The target is the addiction module toxin RelE from Betaproteobacteria.

Target sequence: MPKRTAPSKAASTAAPPVAEARVFKTAWFARAARKRGITDPELCKAMKEVMEGKADPLGGGVWKKRLNDNMDRSIIAAKGEKNWIFMFLFMKKDRENIDKAEETHFKKLAGSYALLTPAAITALLKSSDFVEICHEEC

Starting nanobody, numbered sequentially: QVQLQESGGGLVQAGGSLRLSCKASGIILRSAFVTWYRQAPGKERELVALIGERGGPYTVDSVKGRFTISRDNVQNTVYLEMNNLKPEDTAVYYCNAQNHDRRQAYWGQGTQVTVSS

Computed backbone of the complex, before any changes:
């Protein structure tokens, strides 16, 4: 019963840390996270949980995730075919949630990111408009 | 109240040139992430060119050397200069801008480019 390129079997539920998925921050998100002291390991843990469905789906490939147990920070991320992009960060002290118009705009933005080719992503990395994370061994 | 208006499309013979404009009101394009996409009849929307908030322009391989994206901060406008146009460039062209200071993105309504052989 061999598999060819079958996914892992024993850890059927664990999100693969993802030989296949790539994780990015937009330049804006990277600055916002740095300003708030949110580290890449924290973001990678959060994104793993998003990939496992432990986050709020907003539709259109858009996800909302509260960071850590104190729940004072939330991120908005987009899912493409194999790419995950952190798009937005907000603090509960600044606002309780995104509004409906913002949600609609995030869905449109996620759609745009889903159209990015690997070559376009490479160019965005070269210009530092995107930053790739979560390559590291844990 | 934010609007992106594409203009500059039209009918042109193969080998010709057009310059598309994406003019914004209600947002500042100086540090925005701006992308041109196109959609031909019966096909999915595809990336054509982008210019990042830090200014590194990119065009896809199929138009590299023929299309140039640029930004005019005085006019609050992003341009797509298209040279040596081919019939396969026929499509509706859309601009998309992500607001640098906000968590929003906007699309224009599109401008038709038709390249006759």
């Amino acid at each position: 019963m061999p598999k060819r390129t079958a996914p892992s079997k024993a850890a059927s539920t664990a999100a693969p840390p993802v030989a296949e998925a790539r994780v990015f921050k937009t330049a804006w998100f990277a600055r916002a996270a740095r300003k708030r002291g949110i580290t890449d390991p924290e973001l990678c843990k959060a994104m793993k949980e998003v990939m496992e469905g432990k986050a709020d789906p907003l539709g259109g490939g858009v996800w909302k995730k509260r960071l850590n147990d104190n729940m004072d920070r939330s991120i908005i991320a987009a899912k493409g075919e194999k790419n995950w992009i952190f798009m937005f960060l907000f603090m509960k002290k600044d606002r309780e949630n995104i509004d409906k118009a913002e949600e609609t705009h995030f869905k449109k933005l996620a759609g745009s990111y889903a159209l990015l080719t690997p070559a376009a992503i490479t160019a965005l990395l070269k210009s530092s408009d995107f930053v790739e994370i979560c390559h590291e061994e844990c | 109240q934010v609007q992106l208006q594409e203009s500059g499309g039209g009918l042109v013979q193969a080998g010709g040139s057009l310059r598309l404009s994406c003019k914004a009101s209600g947002i500042i394009l100086r540090s925005a992430f701006v992308t041109w996409y196109r959609q031909a009849p019966g096909k999915e929307r595809e990336l054509v060119a982008l210019i990042g908030e830090r200014g590194g322009p990119y065009t896809v391989d199929s138009v590299k050397g023929r299309f140039t994206i640029s930004r005019d901060n005085v006019q609050n406008t992003v341009y797509l200069e298209m040279n040596n146009l081919k019939p396969e460039d026929t499509a509706v062209y859309y601009c998309n801008a992500q607001n640098h200071d906000r968590r929003q993105a906007y699309w224009g309504q599109g401008t038709q480019v038709t390249v006759s052989s």

Every structure described here, and every gain, loss or tie in binding, is a computational estimate rather than a measurement.

Binding by the P57V/Q98D variant is predicted to surpass that of the starting design. In CDR2, proline makes no steady contact and valine only grazes target A123. In CDR3, aspartate rests against target L109 much as glutamine does. These contacts do not explain the gain, and neither mutation can be credited alone. The variant becomes the incumbent.

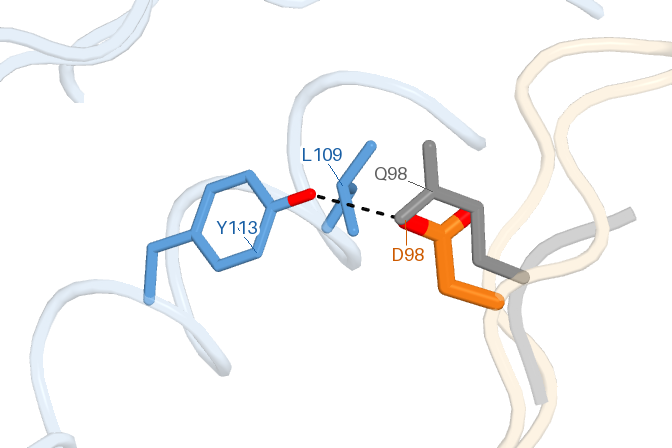
Q98D near target L109 and Y113, with the old side chain gray, the new one orange and target residues blue. Only one of the repeated predictions is pictured each time, with dashes for its possible hydrogen bonds; only those that persist from model to model count as bonds in the text.

For Q104R/A105T, both in CDR3, the computed verdict is strongly favorable. The old residues only brush the target. Now R104 forms a salt bridge with target D99 and lies against A101, while T105 hydrogen-bonds to target H105 and leans on K108. Elsewhere, binder F33 meets target Y113, the G56 backbone bonds to target S127, and N96 bonds to target K108. Better polar pairing probably seats the whole nanobody more snugly. Both mutations are kept.

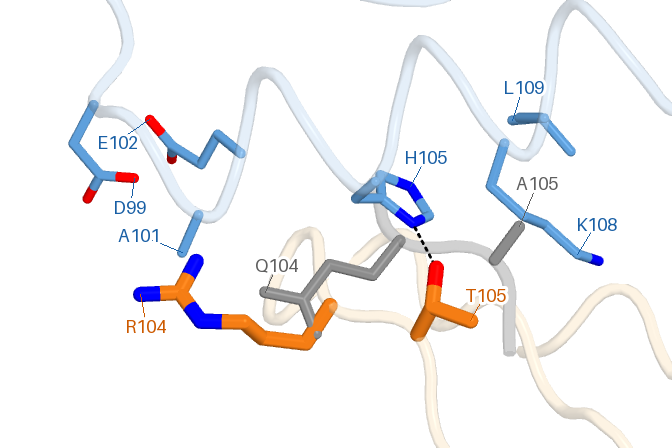
Q104R/A105T among target D99, A101, H105 and K108.

Given F33Y/Y58L, predicted binding drops below the incumbent's. In CDR1, residue 33 trades target Y113 for L109. In CDR2, leucine keeps the contact with target A120 and adds L116. Binder T105 loses its hydrogen bond to target H105, and D98 no longer lies against target K108, suggesting a disturbance that spreads into CDR3. The pair is discarded.

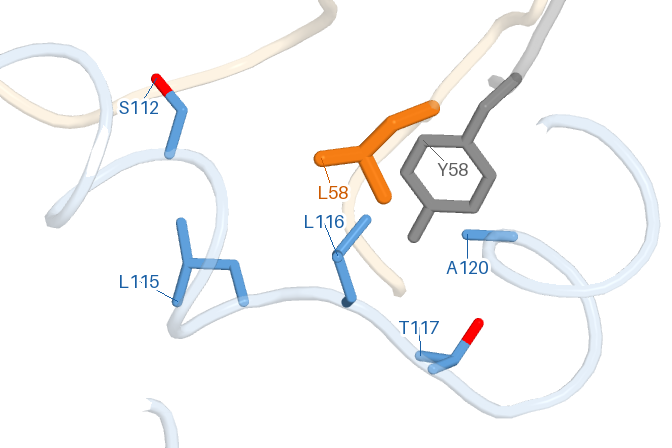
Y58L beside target L116, T117 and A120.

The R54W/T105Y variant is modelled to engage the target far less strongly than the incumbent does. In CDR2, tryptophan retains the backbone bond to target D129 but gives up arginine's contacts with A27 and S128. Tyrosine touches target H105 without threonine's hydrogen bond. Target K108 loses its contact with residue 105, its bond to binder N96 and its salt bridge with binder D98. The large rings may fit poorly, though their effects cannot be separated.

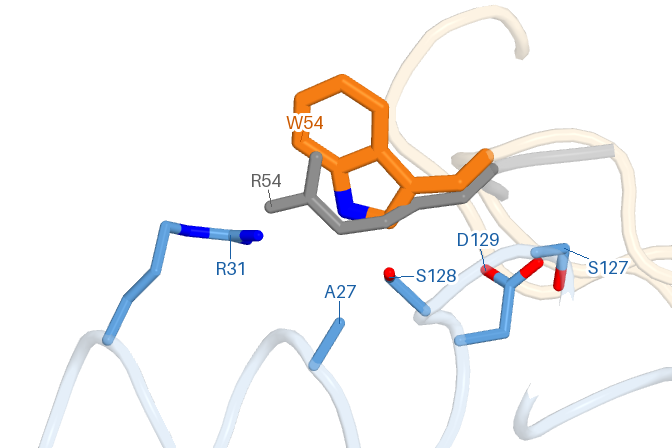
R54W near target A27, S128 and D129.

Predicted binding by the R103N variant resembles that of the incumbent. This CDR3 arginine lies against target F88, E102 and F106, forming a salt bridge with E102 but sitting near the like charge of R95. Asparagine keeps the packing and hydrogen-bonds to E102. Relief from repulsion may offset the lost salt bridge. Arginine stays.

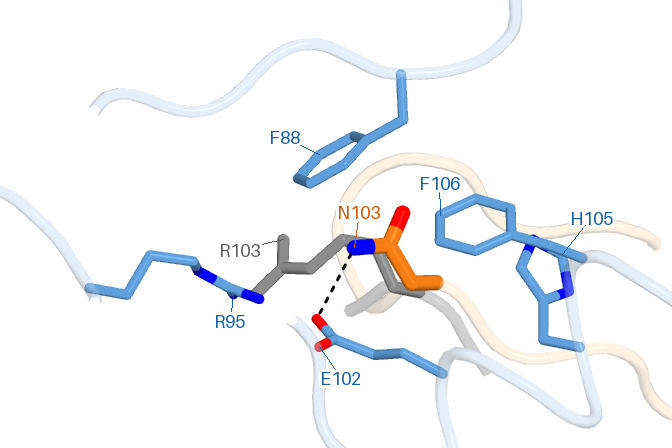
R103N among target F88, R95, E102 and F106.

With F33M/R104H, the computed verdict is strongly unfavorable. Methionine still reaches target Y113 and adds L109. Histidine, shorter than arginine and mostly uncharged, loses target D99 and A101 and finds no steady partner. The links from binder N96 and D98 to target K108 also vanish. A loosened CDR3 is a plausible cause, although methionine may contribute. Neither mutation is kept.

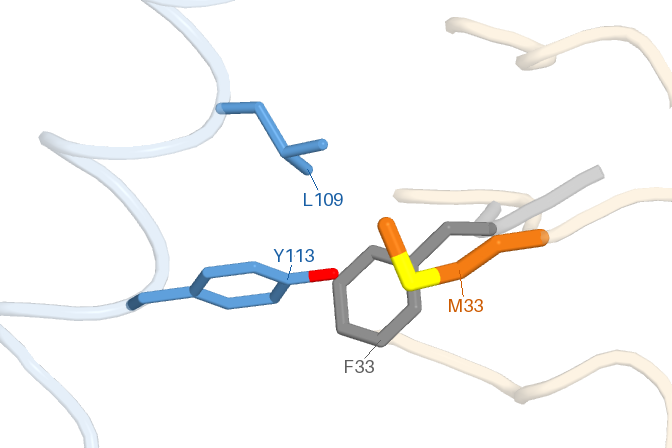
F33M beside target L109 and Y113.

Given T35E, predicted binding rises. This CDR1 threonine scarcely reaches target K108, whereas the longer, negatively charged glutamate forms a salt bridge with it and a hydrogen bond with target S112. Binder E53 also gains a bond to the backbone of target W28. The gain belongs to this one mutation and probably reflects its match in reach and charge. E35 joins the incumbent.

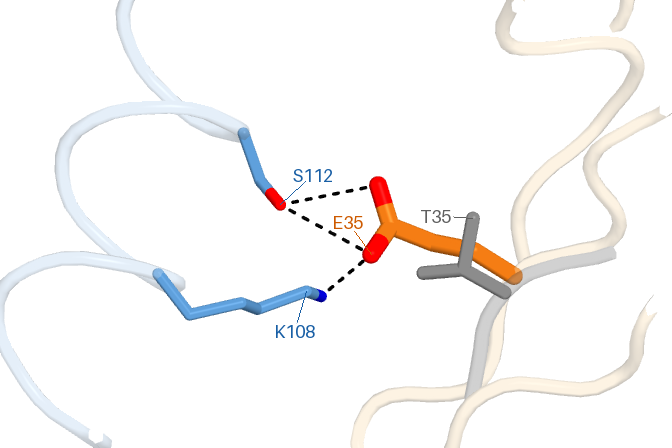
T35E beside target K108 and S112.

The H100Q variant is expected to engage the target about as strongly as the incumbent does. In CDR3, histidine lies against target W28 and L109, while glutamine keeps only W28. The ring and its L109 contact therefore seem dispensable. Histidine remains.

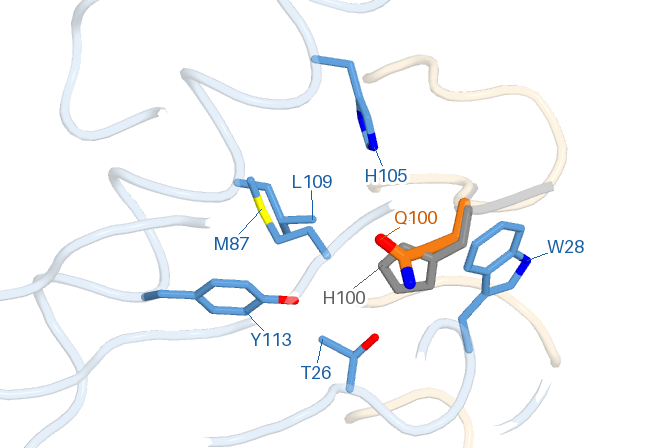
H100Q near target W28 and L109.

Binding by the E53G/R103G variant is predicted to trail that of the incumbent. In CDR2, glycine preserves the backbone bond to target D129 and removes a like-charge pairing with it, but loses target A27 and W28. At 103, glycine abandons target F88 and F106 and the E102 salt bridge. Binder D98 gains a hydrogen bond to target H105, and R104 recovers the salt bridge to target D99 that the incumbent now lacks. The lost packing apparently outweighs these gains, and both mutations are rejected.

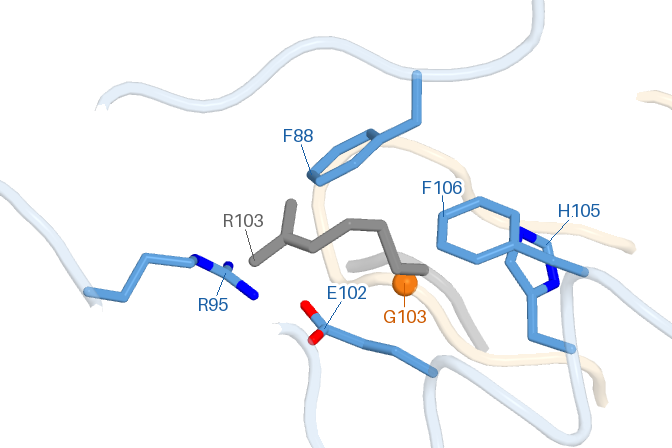
R103G near target F88, E102 and F106.

For I28T, the computed verdict is neutral. Neither side chain at this CDR1 position touches the target steadily, which probably explains why the change in polarity matters so little. The incumbent stands.

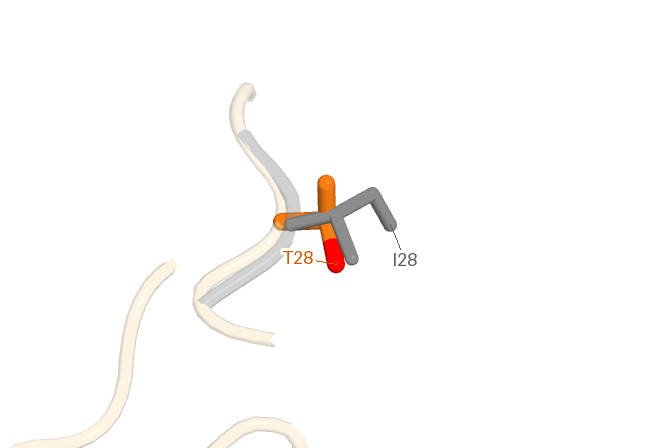
I28T, with no target residue close enough to be drawn.

Given V34M/H100Q, predicted binding stays level. Residue 34, in CDR1, has no steady target contact in either form, and Q100 again keeps target W28 while releasing L109. Binder E53 loses its bond to the target W28 backbone at no evident cost. Neither mutation is carried forward.

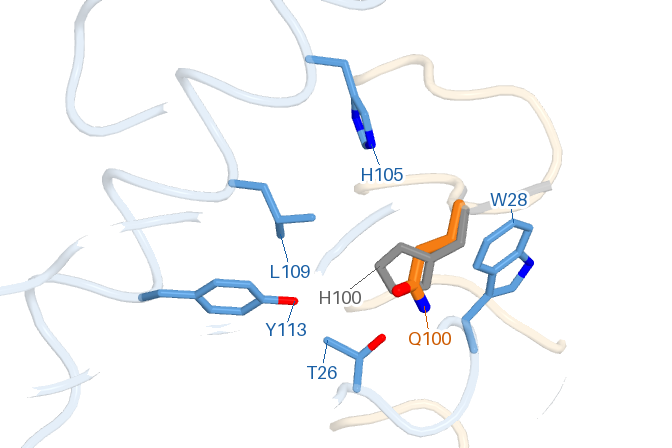
H100Q near target W28, H105 and L109.

The G56Y/R104A variant is modelled to engage the target far less strongly than the incumbent does. In the incumbent, the backbone of CDR2 residue G56 hydrogen-bonds to target S127 and D129, while R104 rests on target A101 and makes a backbone bond to H105. The variant yields no reliable binding geometry, so its contacts cannot be read. Either added bulk at 56 or the shortened side chain at 104 could be responsible, and the pair is dropped.

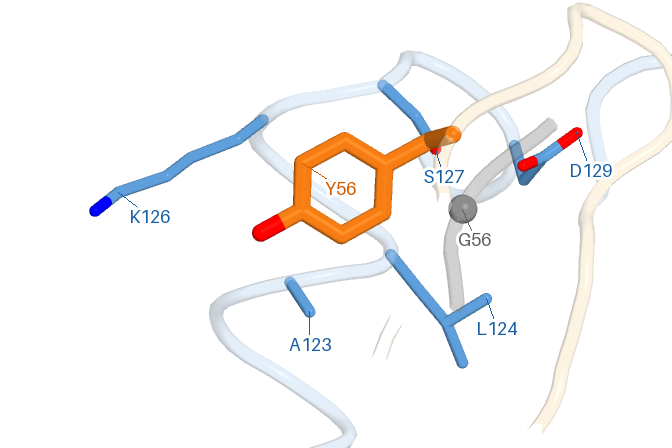
G56Y near target L124, S127 and D129.

Predicted binding by the F33V variant falls short of the incumbent's. Valine touches target L109 instead of Y113. Binder Y58 loses its hydrogen bond to target T117 and its contact with A119, and D98 no longer rests on target K108. Other contacts appear, including binder L47 with target L115 and R104 with target D99, but do not compensate. Phenylalanine, which stays, seems to help position the neighboring loops.

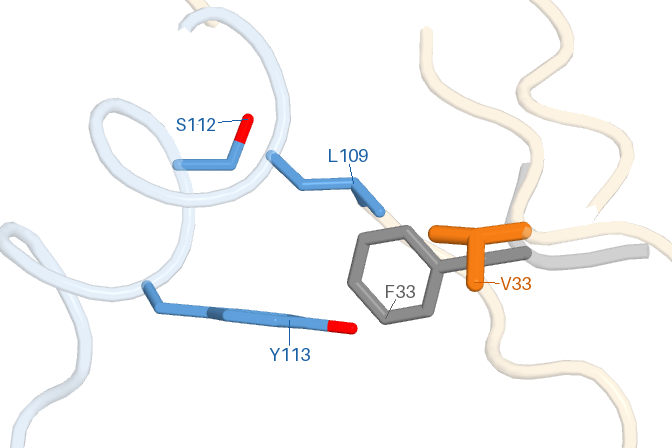
F33V beside target L109 and Y113.

Looking at G56H, the computed verdict is strongly unfavorable. As with the earlier variant carrying tyrosine here, the model cannot place the nanobody with confidence, but this time the change at 56 suffices alone. Glycine probably permits the close approach or backbone shape needed to bond with target S127 and D129, and it is retained.

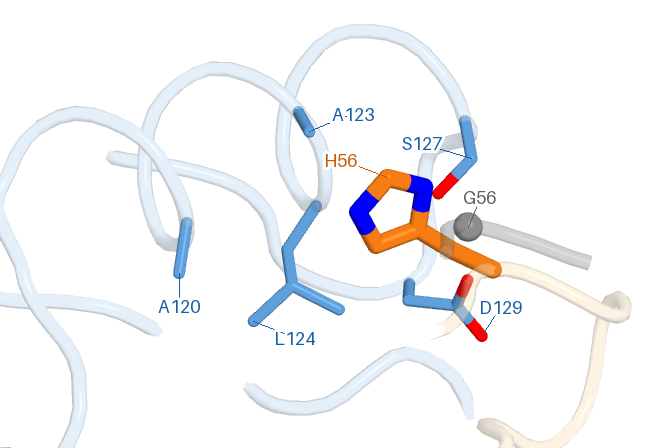
G56H near target A123, S127 and D129.

Given G52H/Y58I, both in CDR2, predicted binding drops steeply. Where glycine only skims target D129, histidine presses against L124 and D129 and hydrogen-bonds to Y113. Isoleucine exchanges tyrosine's bond to target T117 and contacts with A119 and A120 for packing against Y113 and L116. The nanobody shifts, and binder E53 loses its hold on target A27, W28 and D129. The new contacts seem to come at the expense of the original fit, and the incumbent stays.

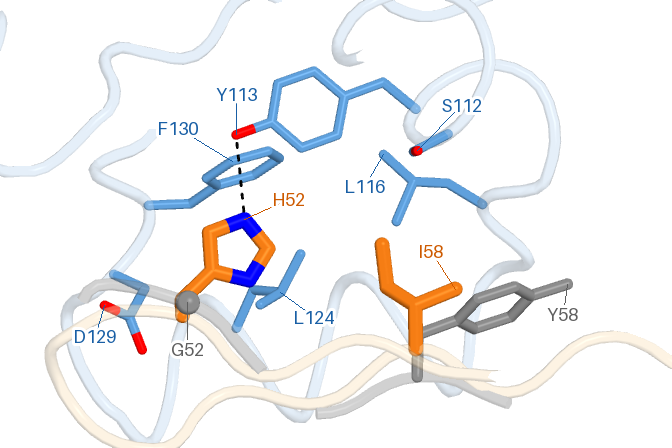
G52H/Y58I near target Y113, L116, L124 and D129, with the old binder laid onto the new pose.

The best design overall carries T35E/P57V/Q98D/Q104R/A105T. It is predicted to bind far better than the starting nanobody, through a confidently modelled interface.

Its sequence is: QVQLQESGGGLVQAGGSLRLSCKASGIILRSAFVEWYRQAPGKERELVALIGERGGVYTVDSVKGRFTISRDNVQNTVYLEMNNLKPEDTAVYYCNADNHDRRRTYWGQGTQVTVSS

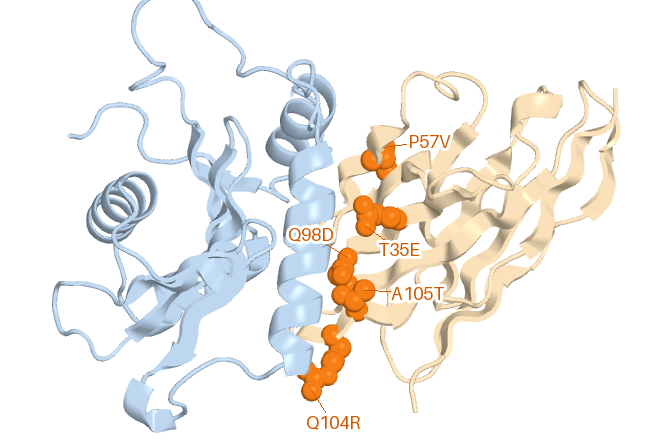
The final complex, with the target pale blue, the binder pale orange and side chains that differ from the start as orange spheres.

The predictions favor a binder that surrounds target K108 with acidic and polar partners: glutamate at 35, which also bonds to target S112, aspartate at 98 and asparagine at 96. Along the same helix, they favor arginine at 104 against target A101 and a small hydroxyl-bearing threonine at 105 facing target H105, although these two are only ever introduced together. Binder position 103 appears to need a side chain that covers target F88 and F106 and bonds to E102, with or without a charge.

Phenylalanine is preferred at binder position 33, against target Y113, and tyrosine appears to suit 58, by target T117, A119 and A120. Binder E53 and R54 lie against target A27, and the backbone from 53 to 56 bonds to target D129, with glycine favored at 56. Binder positions 28, 34 and 100 tolerate the substitutions tried. The predictions argue against a bulky residue at 56, shrinking F33, and combinations that dislodge CDR2 or strip target K108 of its partners.